# Binding a strand edge and a helical face on a Panacea domain

An exposed β-strand poses a particular chemical problem. Its backbone amides and carbonyls need hydrogen-bond partners, while its side chains mix oily and charged groups within a short stretch. The target here, a Panacea domain-containing protein from Comamonadaceae, presented such a strand near a largely polar helical surface, and an 86-residue minibinder had to accommodate both.

Target sequence: MSYSAYAVANAFIRRAKEGKIFNLSPMKLQKLLFFAQAWHIKHTEGHEPLLDDTFARWAHGPVVPSLYHEFKAFGFRDINREATTLAIGPEMDVSVNIPIIPETDHSAWGLVDAIIHKYGRLSATALSAMTHQEGSAWAKKSSDGSPITIEDILADETIK

Starting binder: MRDFFRGRRRLNREEKRLFLSFAFFALSLVLRLRRRRGGRRKRFTEEEKREAFREFEERMKRNGIKDSITQGLLYNLLIFFWRRFE

Modelled complex:
Amino acid sequence: MSYSAYAVANAFIRRAKEGKIFNLSPMKLQKLLFFAQAWHIKHTEGHEPLLDDTFARWAHGPVVPSLYHEFKAFGFRDINREATTLAIGPEMDVSVNIPIIPETDHSAWGLVDAIIHKYGRLSATALSAMTHQEGSAWAKKSSDGSPITIEDILADETIK
Amino acid sequence: MRDFFRGRRRLNREEKRLFLSFAFFALSLVLRLRRRRGGRRKRFTEEEKREAFREFEERMKRNGIKDSITQGLLYNLLIFFWRRFE
Repeated sequence: MSYSAYAVANAFIRRAKEGKIFNLSPMKLQKLLFFAQAWHIKHTEGHEPLLDDTFARWAHGPVVPSLYHEFKAFGFRDINREATTLAIGPEMDVSVNIPIIPETDHSAWGLVDAIIHKYGRLSATALSAMTHQEGSAWAKKSSDGSPITIEDILADETIK
Repeated sequence: MRDFFRGRRRLNREEKRLFLSFAFFALSLVLRLRRRRGGRRKRFTEEEKREAFREFEERMKRNGIKDSITQGLLYNLLIFFWRRFE
């Protein structure tokens, strides 16, 4: 099952509000999302991504651009609100929604919690450095904004 | 993609006017950049993306938009047109 990057981000933000993640800055969020995606892709052998959005190769590692713009106002500070989306209905009925992972999706929440257990105590800088390691999906090209593909992640020697 | 949602808030008339104004601006901006690009490339460069976001941010500042939730929603408008016309 694939979710929008916003829904998965909101799962991590909820855990941070519960005290399960310290220092959830925009950069740390992006890296935790990338590792969640990468582990999920490895687990499903590339058949299904967790996030339905693509990570781009930016200077500090993998980034989902829409989420960058959503939260960039926080800078290096902790995110203290959920990501939101617009829905446009009939007669220009516009509404604001909060995408989520439903509580009944125990598999998706299990993955989120496993990522928090493995990576959640690391700093944003440490996580960023891990994405730059030789053999990583990010390192296959320069930081040119190119997409990190499912094939790149499957070949990533550093996700173990 | 299948998303689930918590809560739904409808925009009032004034909020809709604000978002429609920015939707028109975003569309005009993206189309101007696409025209400048010509027909050869299928994607905008990182420099073109930075230019678009800078102009969008300048318009938000001129309209006194400080709220991070409103800013995020308005960025979604630019990204929507960006993906549609890239």

All structures and binding effects described here were predicted by computation, and none was measured in a laboratory. Each design was made from the best one so far, called the template, and compared with it.

At the start, the binder's first strand paired with the target from V94 to I100. Its first helix touched target M92 and V94, its second reached target H69 and K72, and its third lay across target Y6, S66 and T84 to L86.

## The paired strand and nearby helices

Once R10K+F53Y was made, the binder was predicted to grip the target about as tightly as the template did. Binder R10, on the strand, had formed a salt bridge with target D93, whereas lysine only grazed target D93, V94 and S95. In the second helix, tyrosine rested against target H69 as phenylalanine had. Binder R2 also gained a salt bridge with target D52, so compensation could not be excluded. The template stayed unchanged.

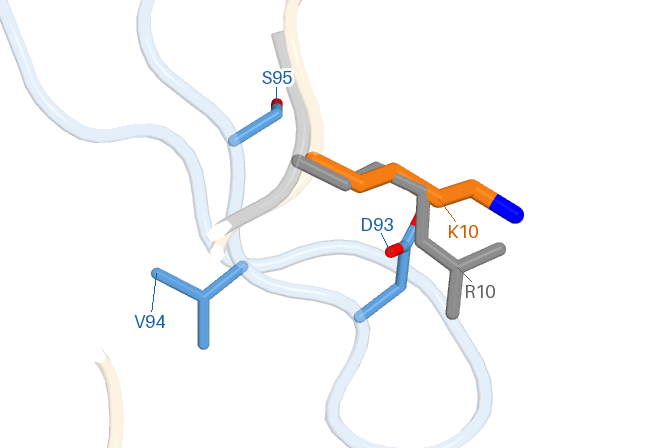
R10K beside target D93, V94 and S95, with the old side chain gray, the new one orange and the target's residues blue. Only one of the repeated predictions is pictured each time, with dashes for its possible hydrogen bonds; a bond that most other predictions lack is treated as absent in the text.

The binder was next altered by R9L, and its predicted grip was thereby loosened. Binder R9 had shared a backbone hydrogen bond with target V96, but the variant could not be placed on the target with confidence. Leucine offers the same backbone groups, so that contact did not explain the loss. Arginine was retained.

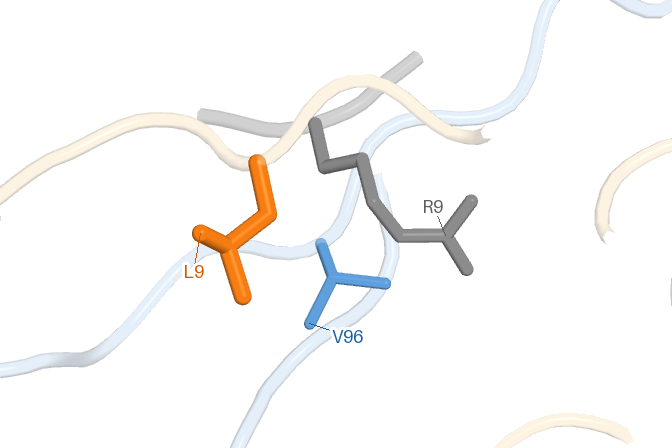
R9L near target V96.

In the L20W variant, modelled recognition of the target equalled that of the template. Binder L20, in the first helix, had touched target M92, and the larger indole reached target I88 and V94 as well. Meanwhile, binder L77 lost contact with target L86, and binder M1 with target Y3. The hydrophobic patch apparently had room for a big ring without offering a net reward, and the edit was set aside.

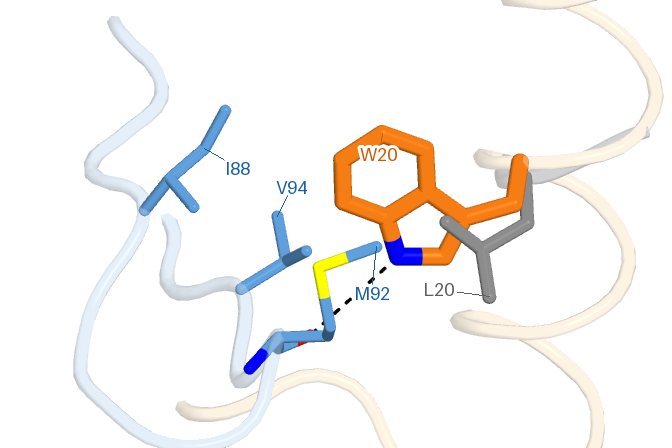
L20W with target I88, M92 and V94.

With R10H in place, the binder was expected to hold the target about as firmly as the template. Histidine replaced the salt bridge to target D93 with a hydrogen bond and lay against target S95. Since histidine is mostly uncharged at neutral pH, this suggested that position 10 did not need a full positive charge. The template again stood.

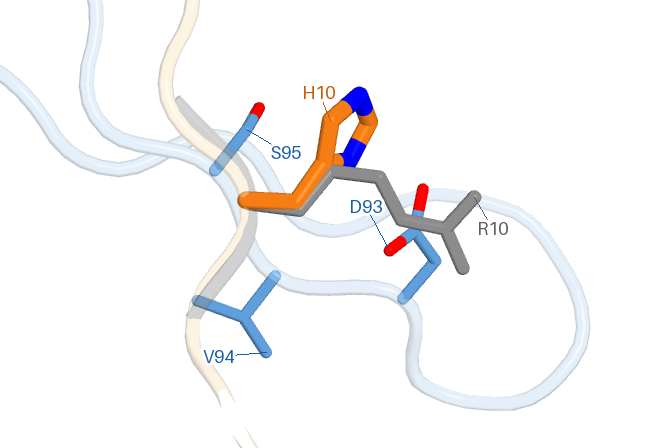
R10H with target D93, V94 and S95.

Altering the binder by R9L+L73I weakened its predicted grip. In the template, binder R9 paired with target V96, while binder L73, in the third helix, nestled against target T84, T85, L86 and V96. No reliable bound arrangement emerged for the variant. R9L had already done this alone, so the design said little about isoleucine at 73, and neither edit was kept.

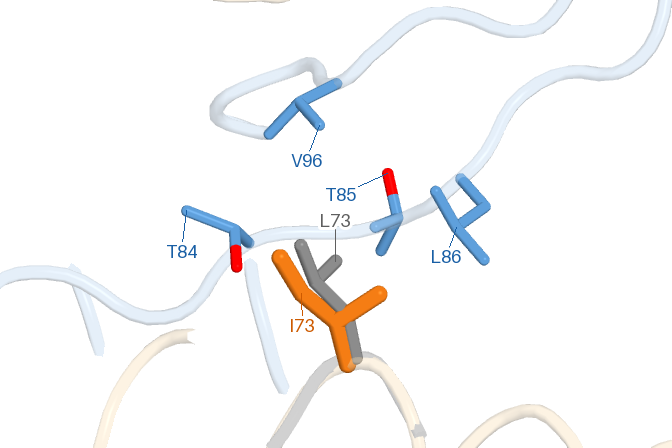
L73I among target T84, T85, L86 and V96, with the variant laid onto the earlier design's pose.

## The binder's N-terminal segment

In the D3N variant, computed recognition matched the template's. Binder D3, in the loop before the strand, had hydrogen-bonded to the backbone of target S4, while asparagine found no lasting partner. Binder R2 gained a backbone hydrogen bond with target S2, and binder L20 lost contact with target M92. The loop seemed able to exchange one attachment for another, and the edit was not adopted.

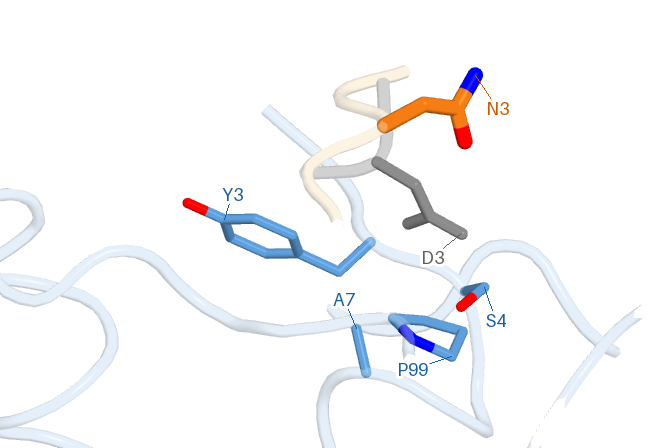
D3N near target Y3, S4, A7 and P99.

Once D3L+R10Y was made, the predicted hold was again about as tight as the template's. Leucine made no persistent target contact at position 3, and tyrosine lay against target D93 and S95 in place of the salt bridge. Binder R2 picked up contacts with target S2 and Y3, while binder R8 lost its hydrogen bond to target S95. Both edited positions appeared tolerant of very different chemistry. The template was kept.

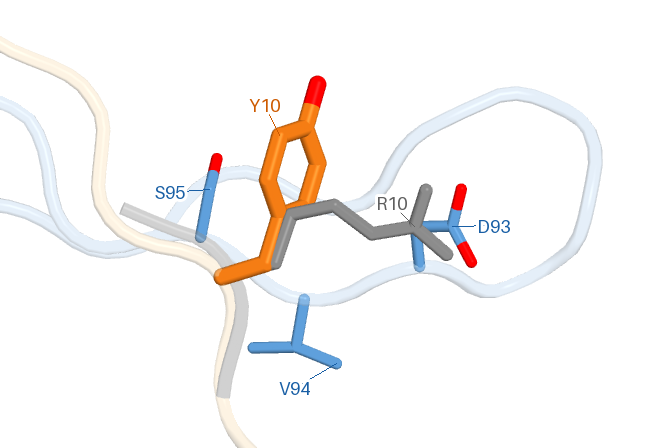
R10Y with target D93, V94 and S95.

The binder was then altered by M1S, which tightened its modelled grip. Methionine had leaned on target Y3 and D52, whereas serine hydrogen-bonded to target D52 through its own backbone. Binder R2 paired with the backbone of target S2 and binder D3 touched target P99, although binder F5 lost contact with target I98. A small polar residue plausibly let the chain end settle closer to the acidic side chain. This design became the template.

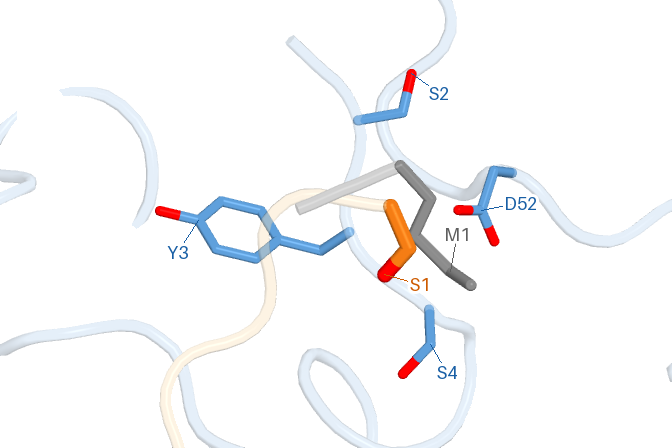
M1S with target S2, Y3, S4 and D52.

## The third helix and the strand beside it

In the S68T+N76Q variant, predicted recognition was greatly improved over the template. Both edits lay in the third helix. Binder S68 had hydrogen-bonded through its backbone to target R81, and threonine kept that bond while adding a side-chain one.

Binder N76 had touched and hydrogen-bonded to target Y6. Glutamine, longer by one methylene, gave up that bond but reached target E70 with another. It also lay against target Y6 and T85 and preserved the hydrogen bond to the backbone of target T84. Better-placed polar groups probably explained the gain, though neither edit was tested alone. Both entered the template.

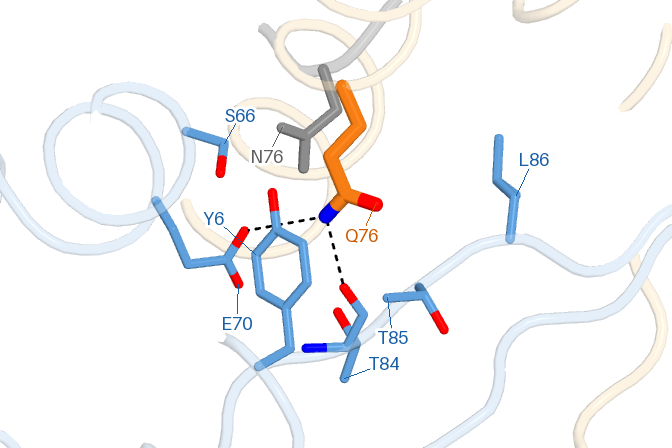
N76Q among target Y6, S66, E70, T84, T85 and L86.

Once R8L was made, the binder was expected to grip far more loosely than the template. Binder R8, on the strand, had formed a salt bridge with target D93, hydrogen-bonded to target S95 and lain along target S95 and N97. The variant had no dependable docked structure. A shorter, branched, nonpolar side chain seemed ill suited to this stretch, although no particular lost contact could be blamed. Arginine stayed.

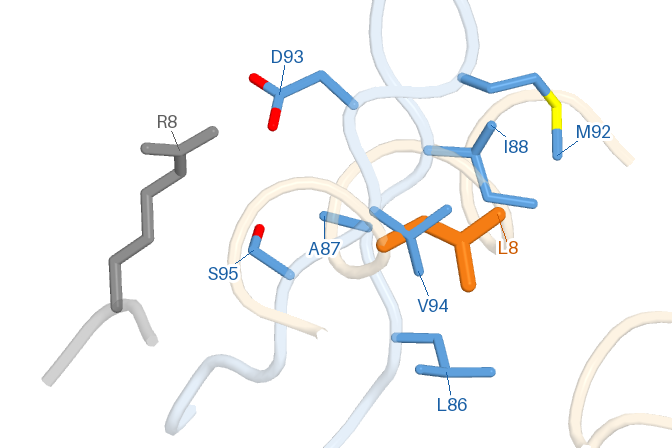
R8L near target L86 to I88 and M92 to S95, with the variant laid onto the earlier design's pose.

Alteration by L11I+F53Y loosened the computed grip. Binder L11, just past the strand, had touched target V94, S95 and V96. Isoleucine kept the backbone hydrogen bond and packing with target V94 but no longer reached the other two. Tyrosine at 53 again preserved the contact with target H69. Because F53Y had appeared in a neutral design, suspicion fell on isoleucine's branching close to the backbone, without proof. Both edits were dropped.

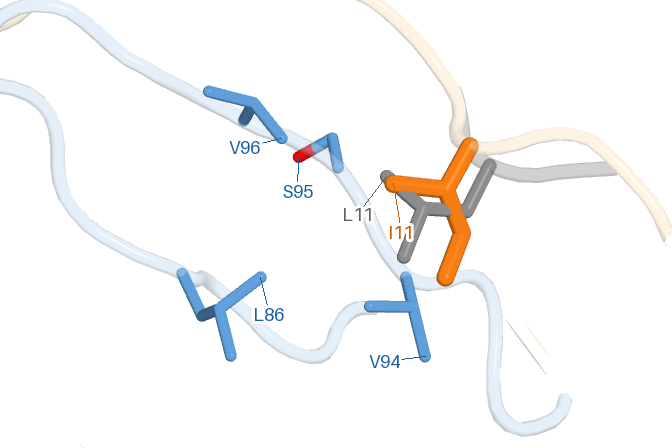
L11I with target L86, V94, S95 and V96.

In the G72I variant, modelled recognition was far poorer than in the template. Binder G72, in the third helix, had only brushed target E70, and with isoleucine there the complex could not be modelled convincingly. Glycine's scant contact probably concealed a need for space: where a helix passes close to its partner, a bulky side chain can prevent it from seating. Glycine was retained.

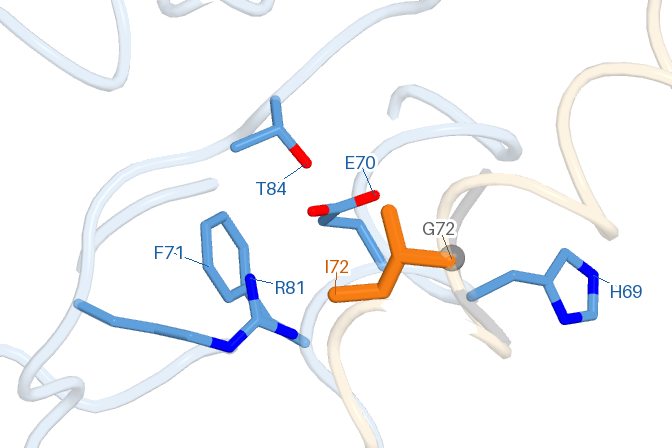
G72I near target H69, E70, F71, R81 and T84, with the variant laid onto the earlier design's pose.

With F5L+L73I, the binder was predicted to hold the target much more weakly than the template did. On the strand, leucine at 5 still touched target N97 and P99, as phenylalanine had. Isoleucine at 73 kept only target V96, losing target T84, T85 and L86, and binder R2 also lost its target contacts. The shrunken footprint suggested that leucine's shape mattered at 73, but the missing aromatic ring at 5 could have contributed. The template was unchanged.

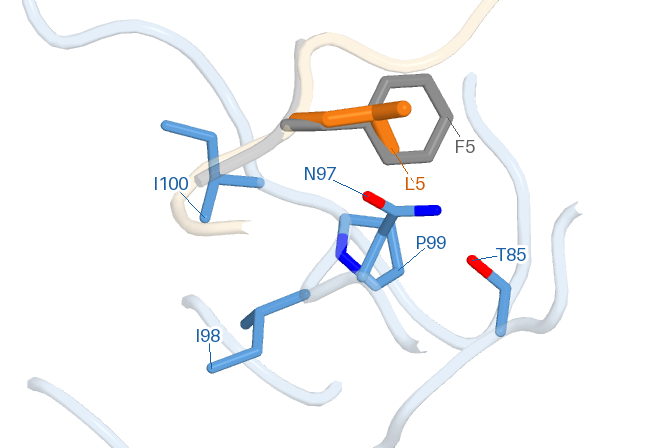
F5L with target T85 and N97 to I100.

## Along the strand pairing

The binder was altered by D3M+R6F, and its predicted grip was greatly loosened. Binder D3 had hydrogen-bonded to target S4 and touched target P99, while methionine made no stable contact. Phenylalanine at 6 kept the backbone bond to target I98, but shifted its packing from target I98 to I100 and lost arginine's salt bridge with target E82. Position 3 had tolerated edits in an earlier template, so the lost charge pair was the likelier, though unproven, cause. Neither edit was kept.

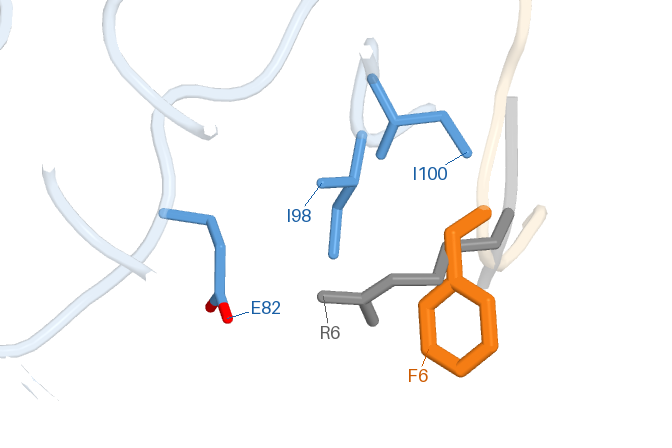
R6F with target E82, I98 and I100.

In the G7P+F56I variant, computed recognition improved over the template. Binder G7 had grazed target V96, and proline lightly touched target N97 too. Position 56, in the second helix, had no consistent target contact with either side chain.

The clearer change was at binder R8, which gave up its bonds to target D93 and S95, paired with the backbone of target V96, and lay against target V96 and I98. Those earlier bonds were evidently dispensable in this setting. Proline restricts backbone rotation and may have shaped the strand for the new pairing, but F56I could also have acted through the binder's fold. Both edits were carried forward.

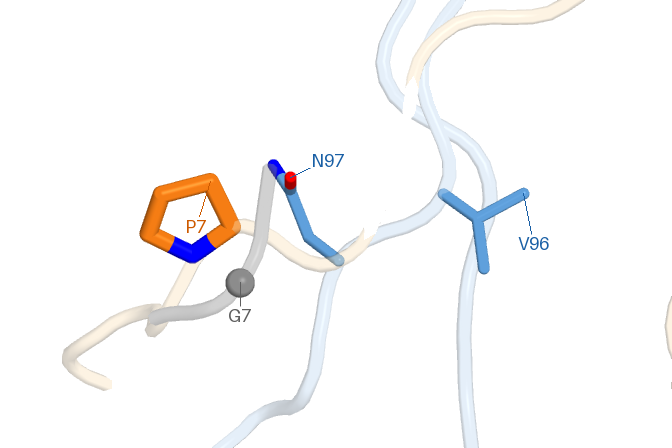
G7P beside target V96 and N97.

## The assembled interface

The best design overall carried M1S+G7P+F56I+S68T+N76Q. It was predicted to bind far better than the starting binder, with a confidently modelled interface.

Final binder: SRDFFRPRRRLNREEKRLFLSFAFFALSLVLRLRRRRGGRRKRFTEEEKREAFREIEERMKRNGIKDTITQGLLYQLLIFFWRRFE

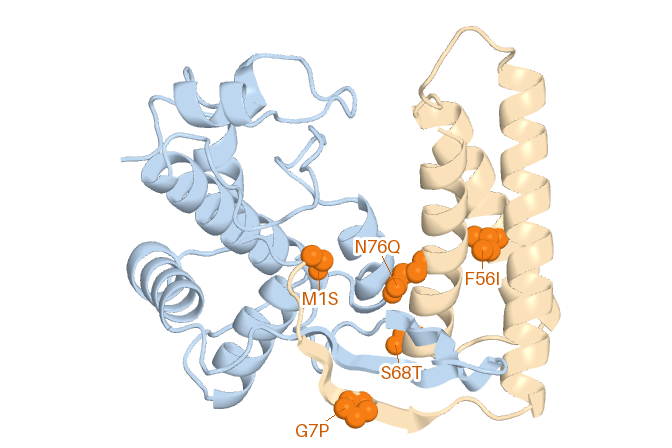
The whole final complex, with the target pale blue, the binder pale orange and the side chains that differ from the start shown as orange spheres.

## What this target wants from a binder

The predictions favored a strand paired with the backbone of target V94, V96, I98 and I100. They favored a small polar residue at binder position 1, near target D52, and arginine at 6, opposite target E82, and at 8 and 9. Leucine suited positions 11 and 73, around target V94, V96 and L86. Proline at 7 and isoleucine at 56 were favored as a pair. The largest gain came from threonine at 68 with glutamine at 76, hydrogen-bonding to target R81, E70 and T84.

Positions 10 and 20 appeared permissive, as did 3 and 53 in the starting binder. The clearest things to avoid were leucine at 8 or 9 and bulk at 72, where glycine was preferred. Isoleucine at 11 or 73, leucine at 5 and phenylalanine at 6 also warranted caution, although each was tried only alongside another edit.